The target is an alpha-glucosidase C-terminal domain-containing protein from Membranihabitans marinus.

Target sequence: MQSGSVEVLHVNPDKNLFFFRRFAEEDPGEILVLLNFSNSEQAFEFELARAGRYHAVLTDEDWDLEEGSYSSTIPGSTARVLKRIGE

Starting nanobody, numbered sequentially along the chain: QVQLVESGGGVVQAGGSLRLSCAASGSDFEILIMAWYRQAPGNVRRLVAAIFPADGLTNYEDSVRGRFTISRDNAENTVSLQMNSLKPEDTAIYYCNVISLDLRTGKVDESWGQGTQVTVSS

Here is the predicted structure of the unmutated complex.
């Protein structure tokens, strides 16, 4: 039996960004997804509510992240996917 | 291992319509995102549209908004892209993209279709 929920974290029509998380009580970690539907690099901010070790699926890197506000950029026409894998 | 099969490409006159389909298959997976990208000659692959199957939310790049519609049949894990009011600048190879969660291992994978050519003549 699989259960999961989606929470939209950010939709910015001016930058055409779409950011959500997928989580479930039975899943060992949440998944963060950001898509940039524009053709330009865009800056974004988000609040990370759950600290942990995150794996960047598409670039195969790991980060240790704390709760709090984050600022970053994403290239145009690009997806970023992070999977929480521990902590 | 999600396998993707694309169909529906072809040649059409400007102002016409085409419908692309992409079927995802495999065992013990959950689809997180289904998306279409396109690659025009001499350019990089660009994101066109995506759908999030869990809640059915959709989004589009600006040049196709209002002309293209992405939709999904959850029972068959099939995503479609209805392309209306086609323009010559829509000419590209269109690729289906799926980001999925392996329910046995918890790993997230990315899969791509083989690509289907869409050519819009003026």
């Amino acid at each position: 039996m699989q259960s999961g929920s989606v929470e939209v974290l950010h939709v910015n029509p001016d930058k055409n960004l779409f950011f959500f998380r997928r989580f479930a009580e039975e899943d060992p970690g949440e998944i963060l997804v950001l898509l940039n539907f524009s053709n330009s690099e865009q800056a974004f901010e988000f609040e990370l509510a759950r600290a942990g070790r995150y794996h960047a699926v598409l670039t195969d890197e790991d980060w240790d992240l704390e709760e709090g506000s984050y600022s970053s950029t994403i290239p145009g026409s690009t997806a970023r996917v992070l999977k929480r894998i521990g902590e | 291992q999600v396998q993707l099969v694309e169909s529906g490409g072809g040649v059409v006159q400007a102002g016409g319509s085409l419908r692309l389909s992409c079927a995802a298959s495999g065992s013990d997976f959950e689809i997180l995102i289904m998306a279409w990208y396109r690659q025009a000659p001499g350019n990089v692959r660009r994101l066109v549209a995506a759908i999030f199957p869990a809640d059915g939310l959709t989004n589009y790049e600006d040049s196709v908004r209002g002309r293209f519609t992405i939709s999904r049949d959850n029972a068959e894990n099939t995503v479609s892209l209805q392309m209306n009011s086609l323009k010559p600048e829509d000419t590209a190879i269109y690729y289906c993209n799926v980001i999925s969660l392996d329910l046995r291992t918890g790993k997230v994978d990315e899969s791509w279709g083989q690509g289907t050519q869409v050519t819009v003549s003026s």

Every structure and outcome here is a computer prediction, with nothing measured at the bench.

What happens when the nanobody takes F52Y and D55N in CDR2, along with L101F in CDR3? It is predicted to bind far worse and has no reliable pose, so the starting design remains the incumbent. F52 rests on target F18, F20 and L35, a nonpolar patch that may not welcome tyrosine's hydroxyl. D55 and L101 only graze the target, but any of the three mutations could be responsible.

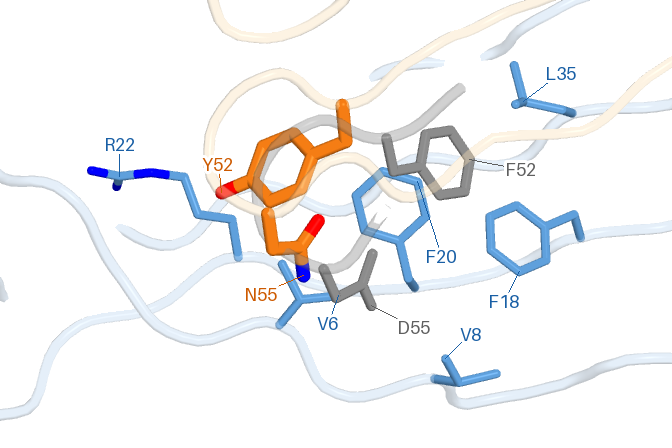
F52Y and D55N near target V6, F18, F20 and L35, with old side chains in gray, new ones in orange and target residues in blue. The close-ups each come from a single predicted structure, whose polar contacts are dashed; the discussion ignores those that don't recur across predictions.

How does E30Y, in CDR1, fare on its own? Computed binding drops sharply, and the model cannot place the variant with confidence. The binder's E30 forms a salt bridge with target R22. Tyrosine removes the charge and adds a bulky ring, and either change could explain the loss.

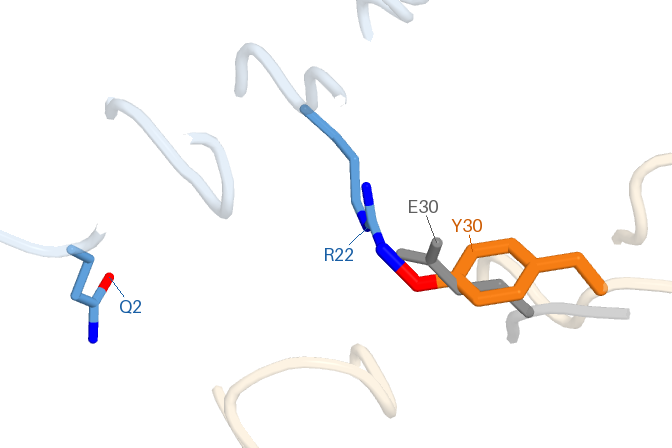
E30Y beside target Q2 and R22.

What does G106D do in CDR3? It comes out ahead in the prediction and becomes the incumbent. Glycine merely brushes target K83, whereas aspartate forms a salt bridge with it, the likely source of the gain. Framework contacts also rearrange, with the binder's L47 gaining a backbone hydrogen bond to target S77 and its D62 losing a hydrogen bond to target N16.

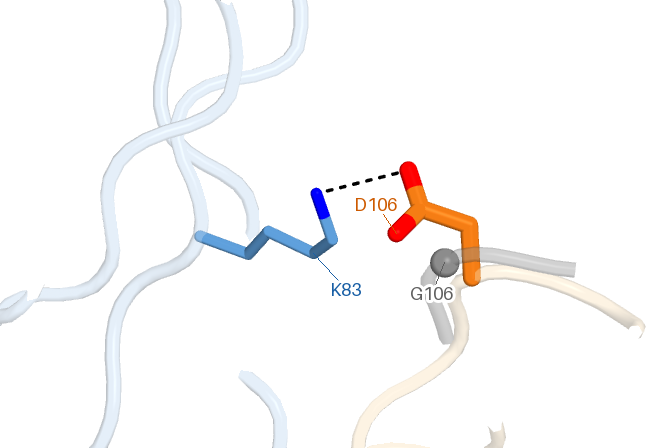
G106D with target K83.

With D106 in place, what comes of F52L and D55N in CDR2 plus L103R in CDR3? The trio is predicted to improve binding, and all three are carried forward. L52 keeps target F18 and F20 but lets go of L35, while N55 settles against target V6. R103 hydrogen-bonds to the backbone of target Q2, where leucine had no lasting contact. The credit cannot be divided, but position 52 evidently does not need a ring.

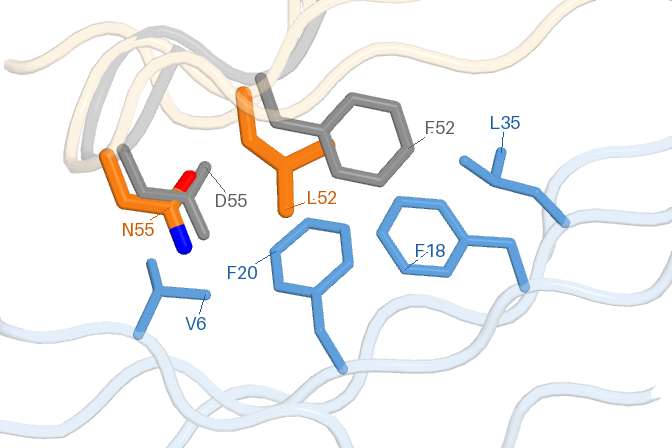
F52L and D55N among target V6, F18, F20 and L35.

What if L32V in CDR1 is combined with L57N and N59T in CDR2? The variant falls far behind in the prediction, without a trustworthy pose. In the incumbent, L32 lies against target R22 and I31, L57 covers target F18, and N59 hydrogen-bonds to target N16 while touching F37. Putting polar asparagine against an aromatic ring is one plausible cost, though all three contacts are disturbed at once.

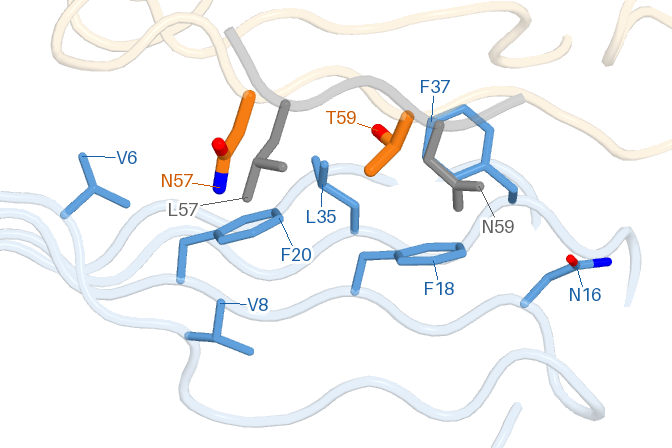
L57N and N59T near target N16, F18, F20 and F37.

How does the single mutation L32Q compare with the incumbent? It is predicted to bind much worse. Glutamine still touches target I31 and even hydrogen-bonds to R22, but the binder's E30 loses its bond to the backbone of target G4, and L101 leaves target I31. The new hydrogen bond seems a poor exchange for leucine's nonpolar fit.

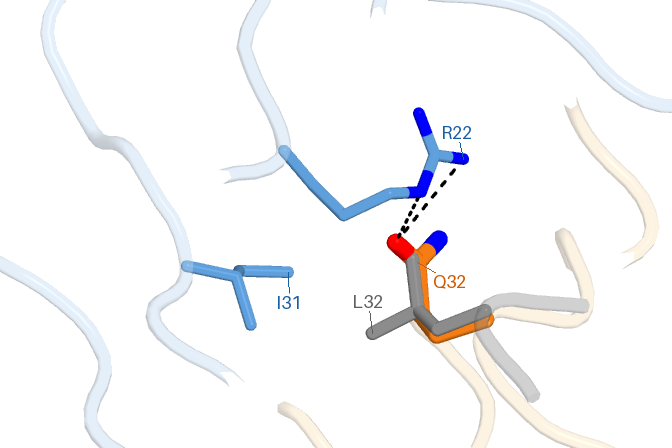
L32Q against target R22 and I31.

Does lengthening the CDR3 acid with D106E make a difference? Computed binding is essentially unchanged, so aspartate stays. Glutamate trades the salt bridge to target K83 for a backbone hydrogen bond with that residue, and leans on target D27 and P28. Both acids sit near the like charge of D27, and the gains and losses appear to cancel.

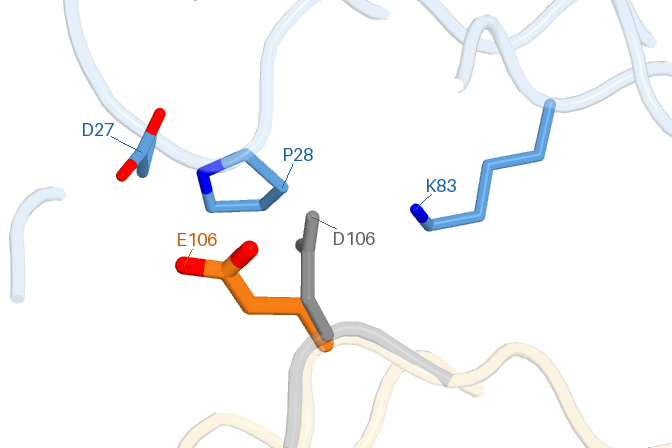
D106E near target D27, P28 and K83.

What about an aromatic ring in CDR1, through L32Y? This is predicted to impair binding severely. Tyrosine contacts target R22 and I31 just as leucine does, while the binder's E30 loses its bond to target G4 and A54 loses target V6. The ring may be too large to sit here without displacing its neighbors, although the contacts hardly explain so large a drop.

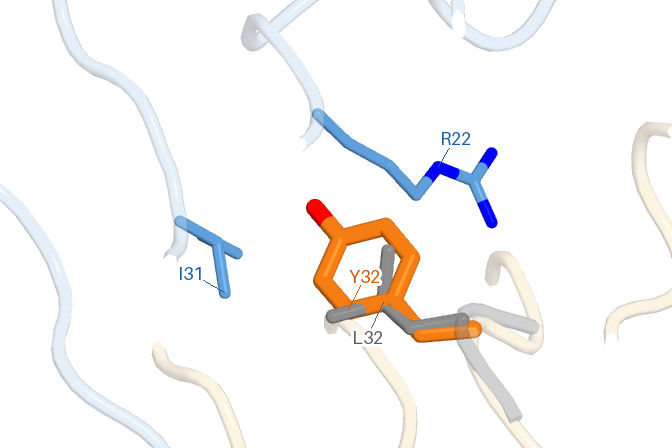
L32Y against target R22 and I31.

Where do I33L in CDR1, N59R in CDR2 and R103L in CDR3 leave the design? It draws level in the prediction, and the incumbent stays. L33 holds target F20 but not L35, and R59 lies on target F18 and F37 without the hydrogen bond to N16. L103 keeps a backbone bond to target Q2 and spreads over target R22, F23, E30 and I31. That packing may offset the losses, which include the salt bridge from the binder's E30 to target R22.

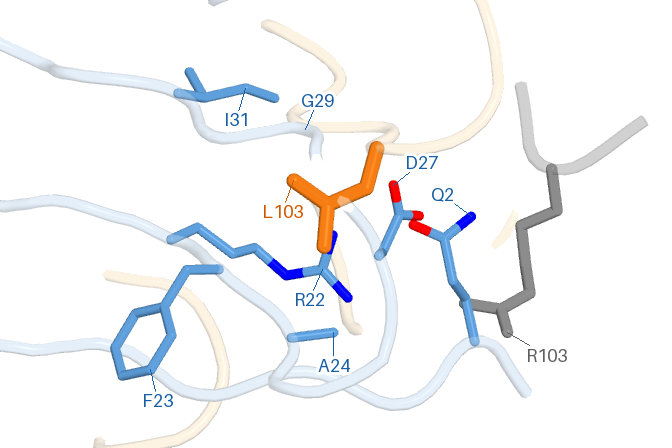
R103L near target Q2, R22, F23 and I31, with the old binder laid onto the new pose.

And if I33L comes instead with L57F in CDR2 and E110A in CDR3? Computed binding goes up, making this variant the incumbent. F57 reaches target F18, F20 and F37, where leucine reached only F18. L33 exchanges target F20 for V33 while keeping L35, and A110 largely withdraws from target L58. The framework's R46 and L47 also gain hydrogen bonds to target S77. A ring nestled among three target rings is an appealing explanation, but no variant isolates it.

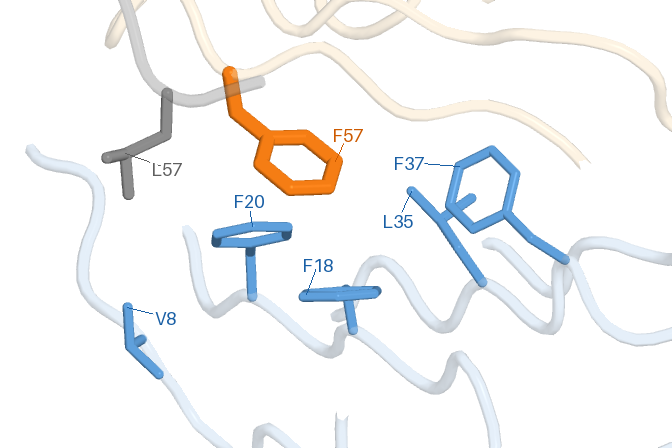
L57F among target F18, F20, L35 and F37.

What is the effect of L33P in CDR1 with D106N and A110E in CDR3? The variant is predicted to bind worse. Proline keeps target V33 but loses L35, and may also strain the backbone. Neutral N106 gives up the salt bridge to target K83, while E110 regains target L58. Either of the first two changes could account for the decline.

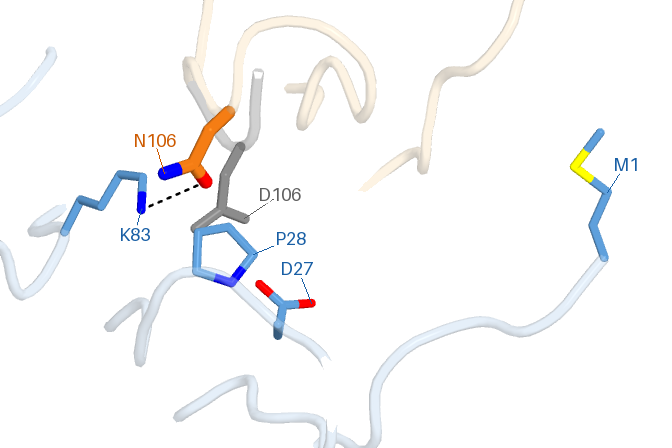
D106N near target D27, P28 and K83.

How does L32V do alongside the CDR3 mutations L101Q and R103L? Predicted binding holds steady, and none is adopted. V32 retains target I31 but not R22, Q101 only skims the surface, and L103 finds no stable partner. The binder's D106 also loses its salt bridge to target K83, with no net penalty. In this setting, position 32 tolerates a smaller aliphatic side chain.

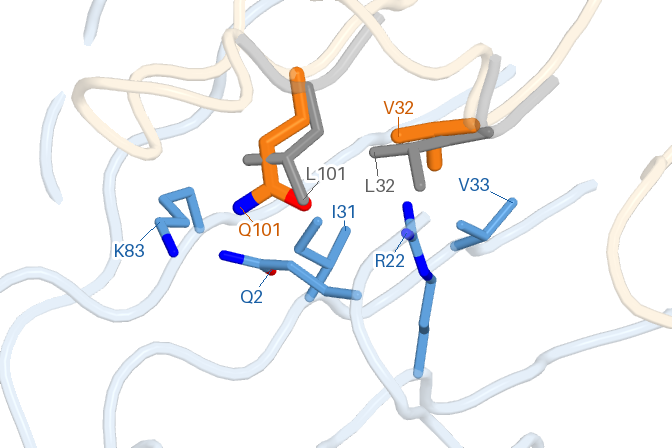
L32V and L101Q near target R22, I31, V33 and K83.

Does L52M in CDR2 change anything? The prediction is about even, so leucine remains. Methionine keeps target F20 and reaches V6, just as the binder's A54 loses V6. One nonpolar contact seems simply to replace another.

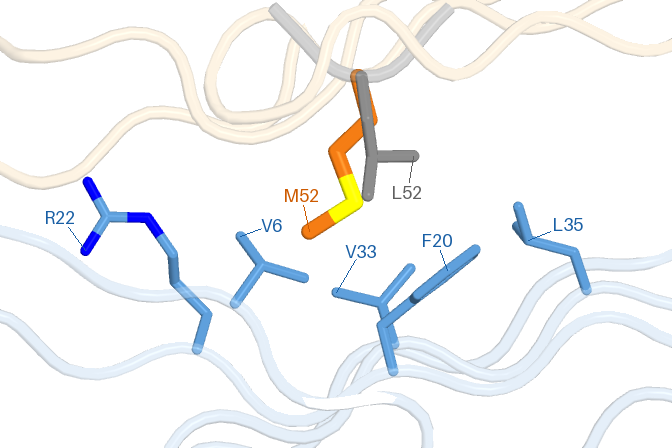
L52M near target V6, F20 and L35.

What follows from L33R in CDR1, N59I in CDR2 and I99L in CDR3? Computed binding plunges, and no dependable pose emerges. Arginine puts a charge where L33 meets nonpolar target V33 and L35. I59 cannot make asparagine's hydrogen bond to target N16, and L99 reshapes the side chain resting on target L58 and V81. Burying a charge is a likely cost, but the mutations cannot be separated.

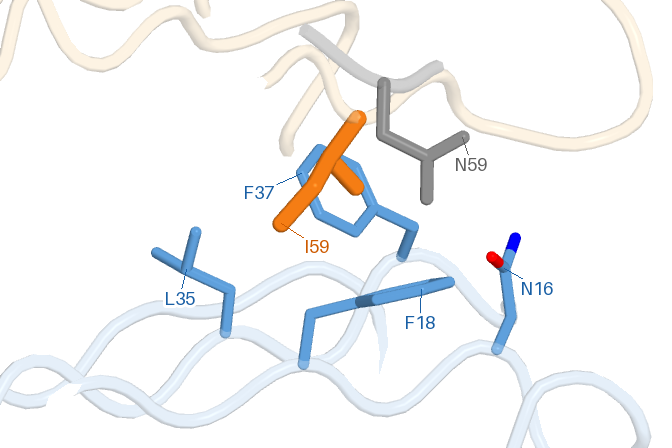
N59I near target N16, F18 and F37, with the variant laid onto the earlier design's pose.

How does the CDR3 tip respond to R103W? The variant comes out behind in the prediction. Arginine only grazes target S3 in the incumbent, while tryptophan presses on a broad patch including target R22, F23 and I31 and hydrogen-bonds to target D27. However, the pose shifts: the binder's E30 loses its salt bridge to target R22, and L32 loses both R22 and I31. The ring appears to win its contacts at CDR1's expense.

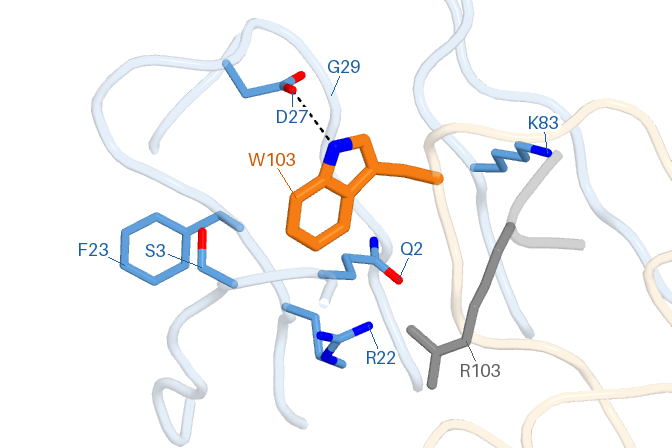
R103W near target S3, R22, F23 and D27, with the old binder laid onto the new pose.

What does L33N do in CDR1? It is predicted to impair binding. Leucine sits against target V33 and L35, but asparagine scarcely reaches target F20 and L35. The binder's F57 also loses target F37, and I99 loses target L58. A polar amide probably leaves this hydrophobic spot poorly filled.

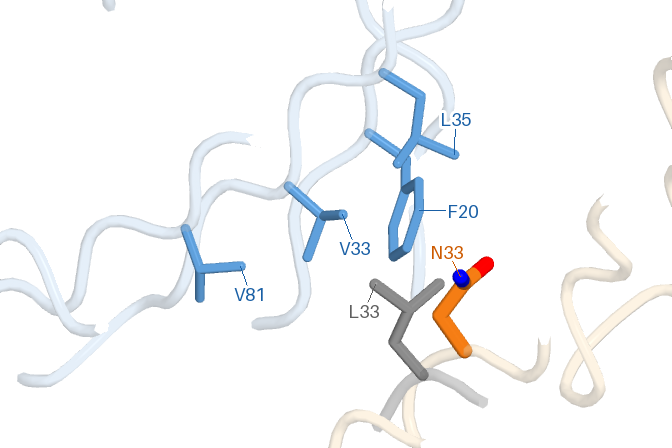
L33N near target F20, V33 and L35.

What happens with N59K in CDR2? Computed binding goes down. Lysine still lies on target F18 and F37, but the hydrogen bond to N16 disappears, and the binder's F57 loses target F20 and F37. Arginine also gave up that bond in a variant that broke even, so the disturbance to F57 may be part of the cost.

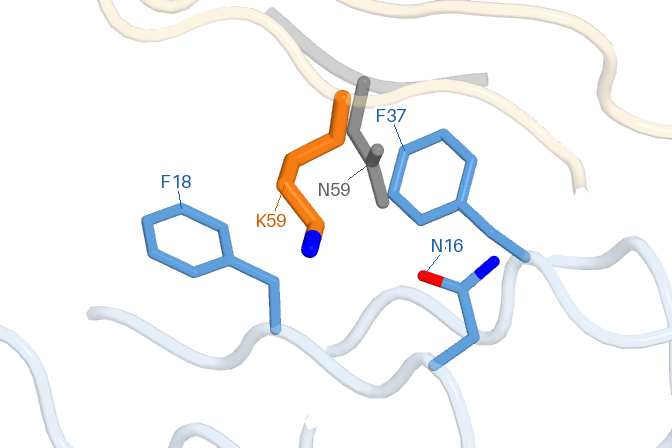
N59K beside target N16, F18 and F37.

The best design overall carries I33L, F52L, D55N, L57F, L103R, G106D and E110A. It is predicted to bind far better than the starting nanobody, with a confidently modelled interface.

Final sequence: QVQLVESGGGVVQAGGSLRLSCAASGSDFEILLMAWYRQAPGNVRRLVAAILPANGFTNYEDSVRGRFTISRDNAENTVSLQMNSLKPEDTAIYYCNVISLDRRTDKVDASWGQGTQVTVSS

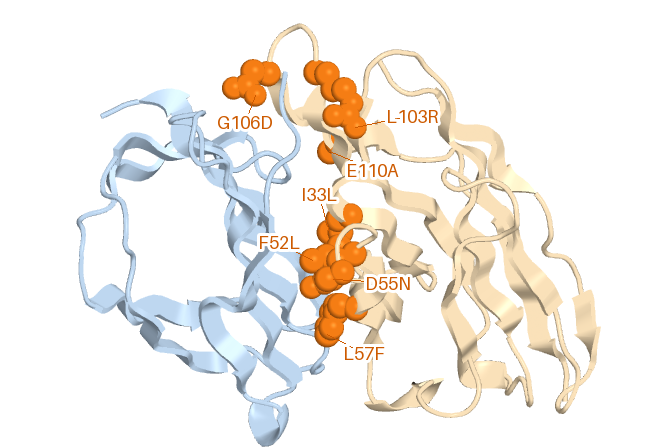
The final complex, with the target in pale blue, the binder in pale orange and side chains that differ from the start as orange spheres.

So what does this target want from a binder? The predictions favor nonpolar cover for its exposed strands: leucine at binder position 33 against target V33 and L35, leucine or methionine at 52 against F20, and phenylalanine at 57 among F18, F20 and F37. Position 32 suits a modest aliphatic side chain against target I31, and the binder's I99 and V108 extend the cover to target V57, L58 and V81.

Around this core, the favored design pairs binder E30 with target R22, an acid at 106 with target K83, N59 with target N16, and framework R46 and L47 with target S77. The predictions disfavor glutamine or tyrosine at 32, tyrosine at 30, a polar side chain at 33, lysine at 59, and tryptophan at 103, whose extra contacts come with CDR1 losing its hold.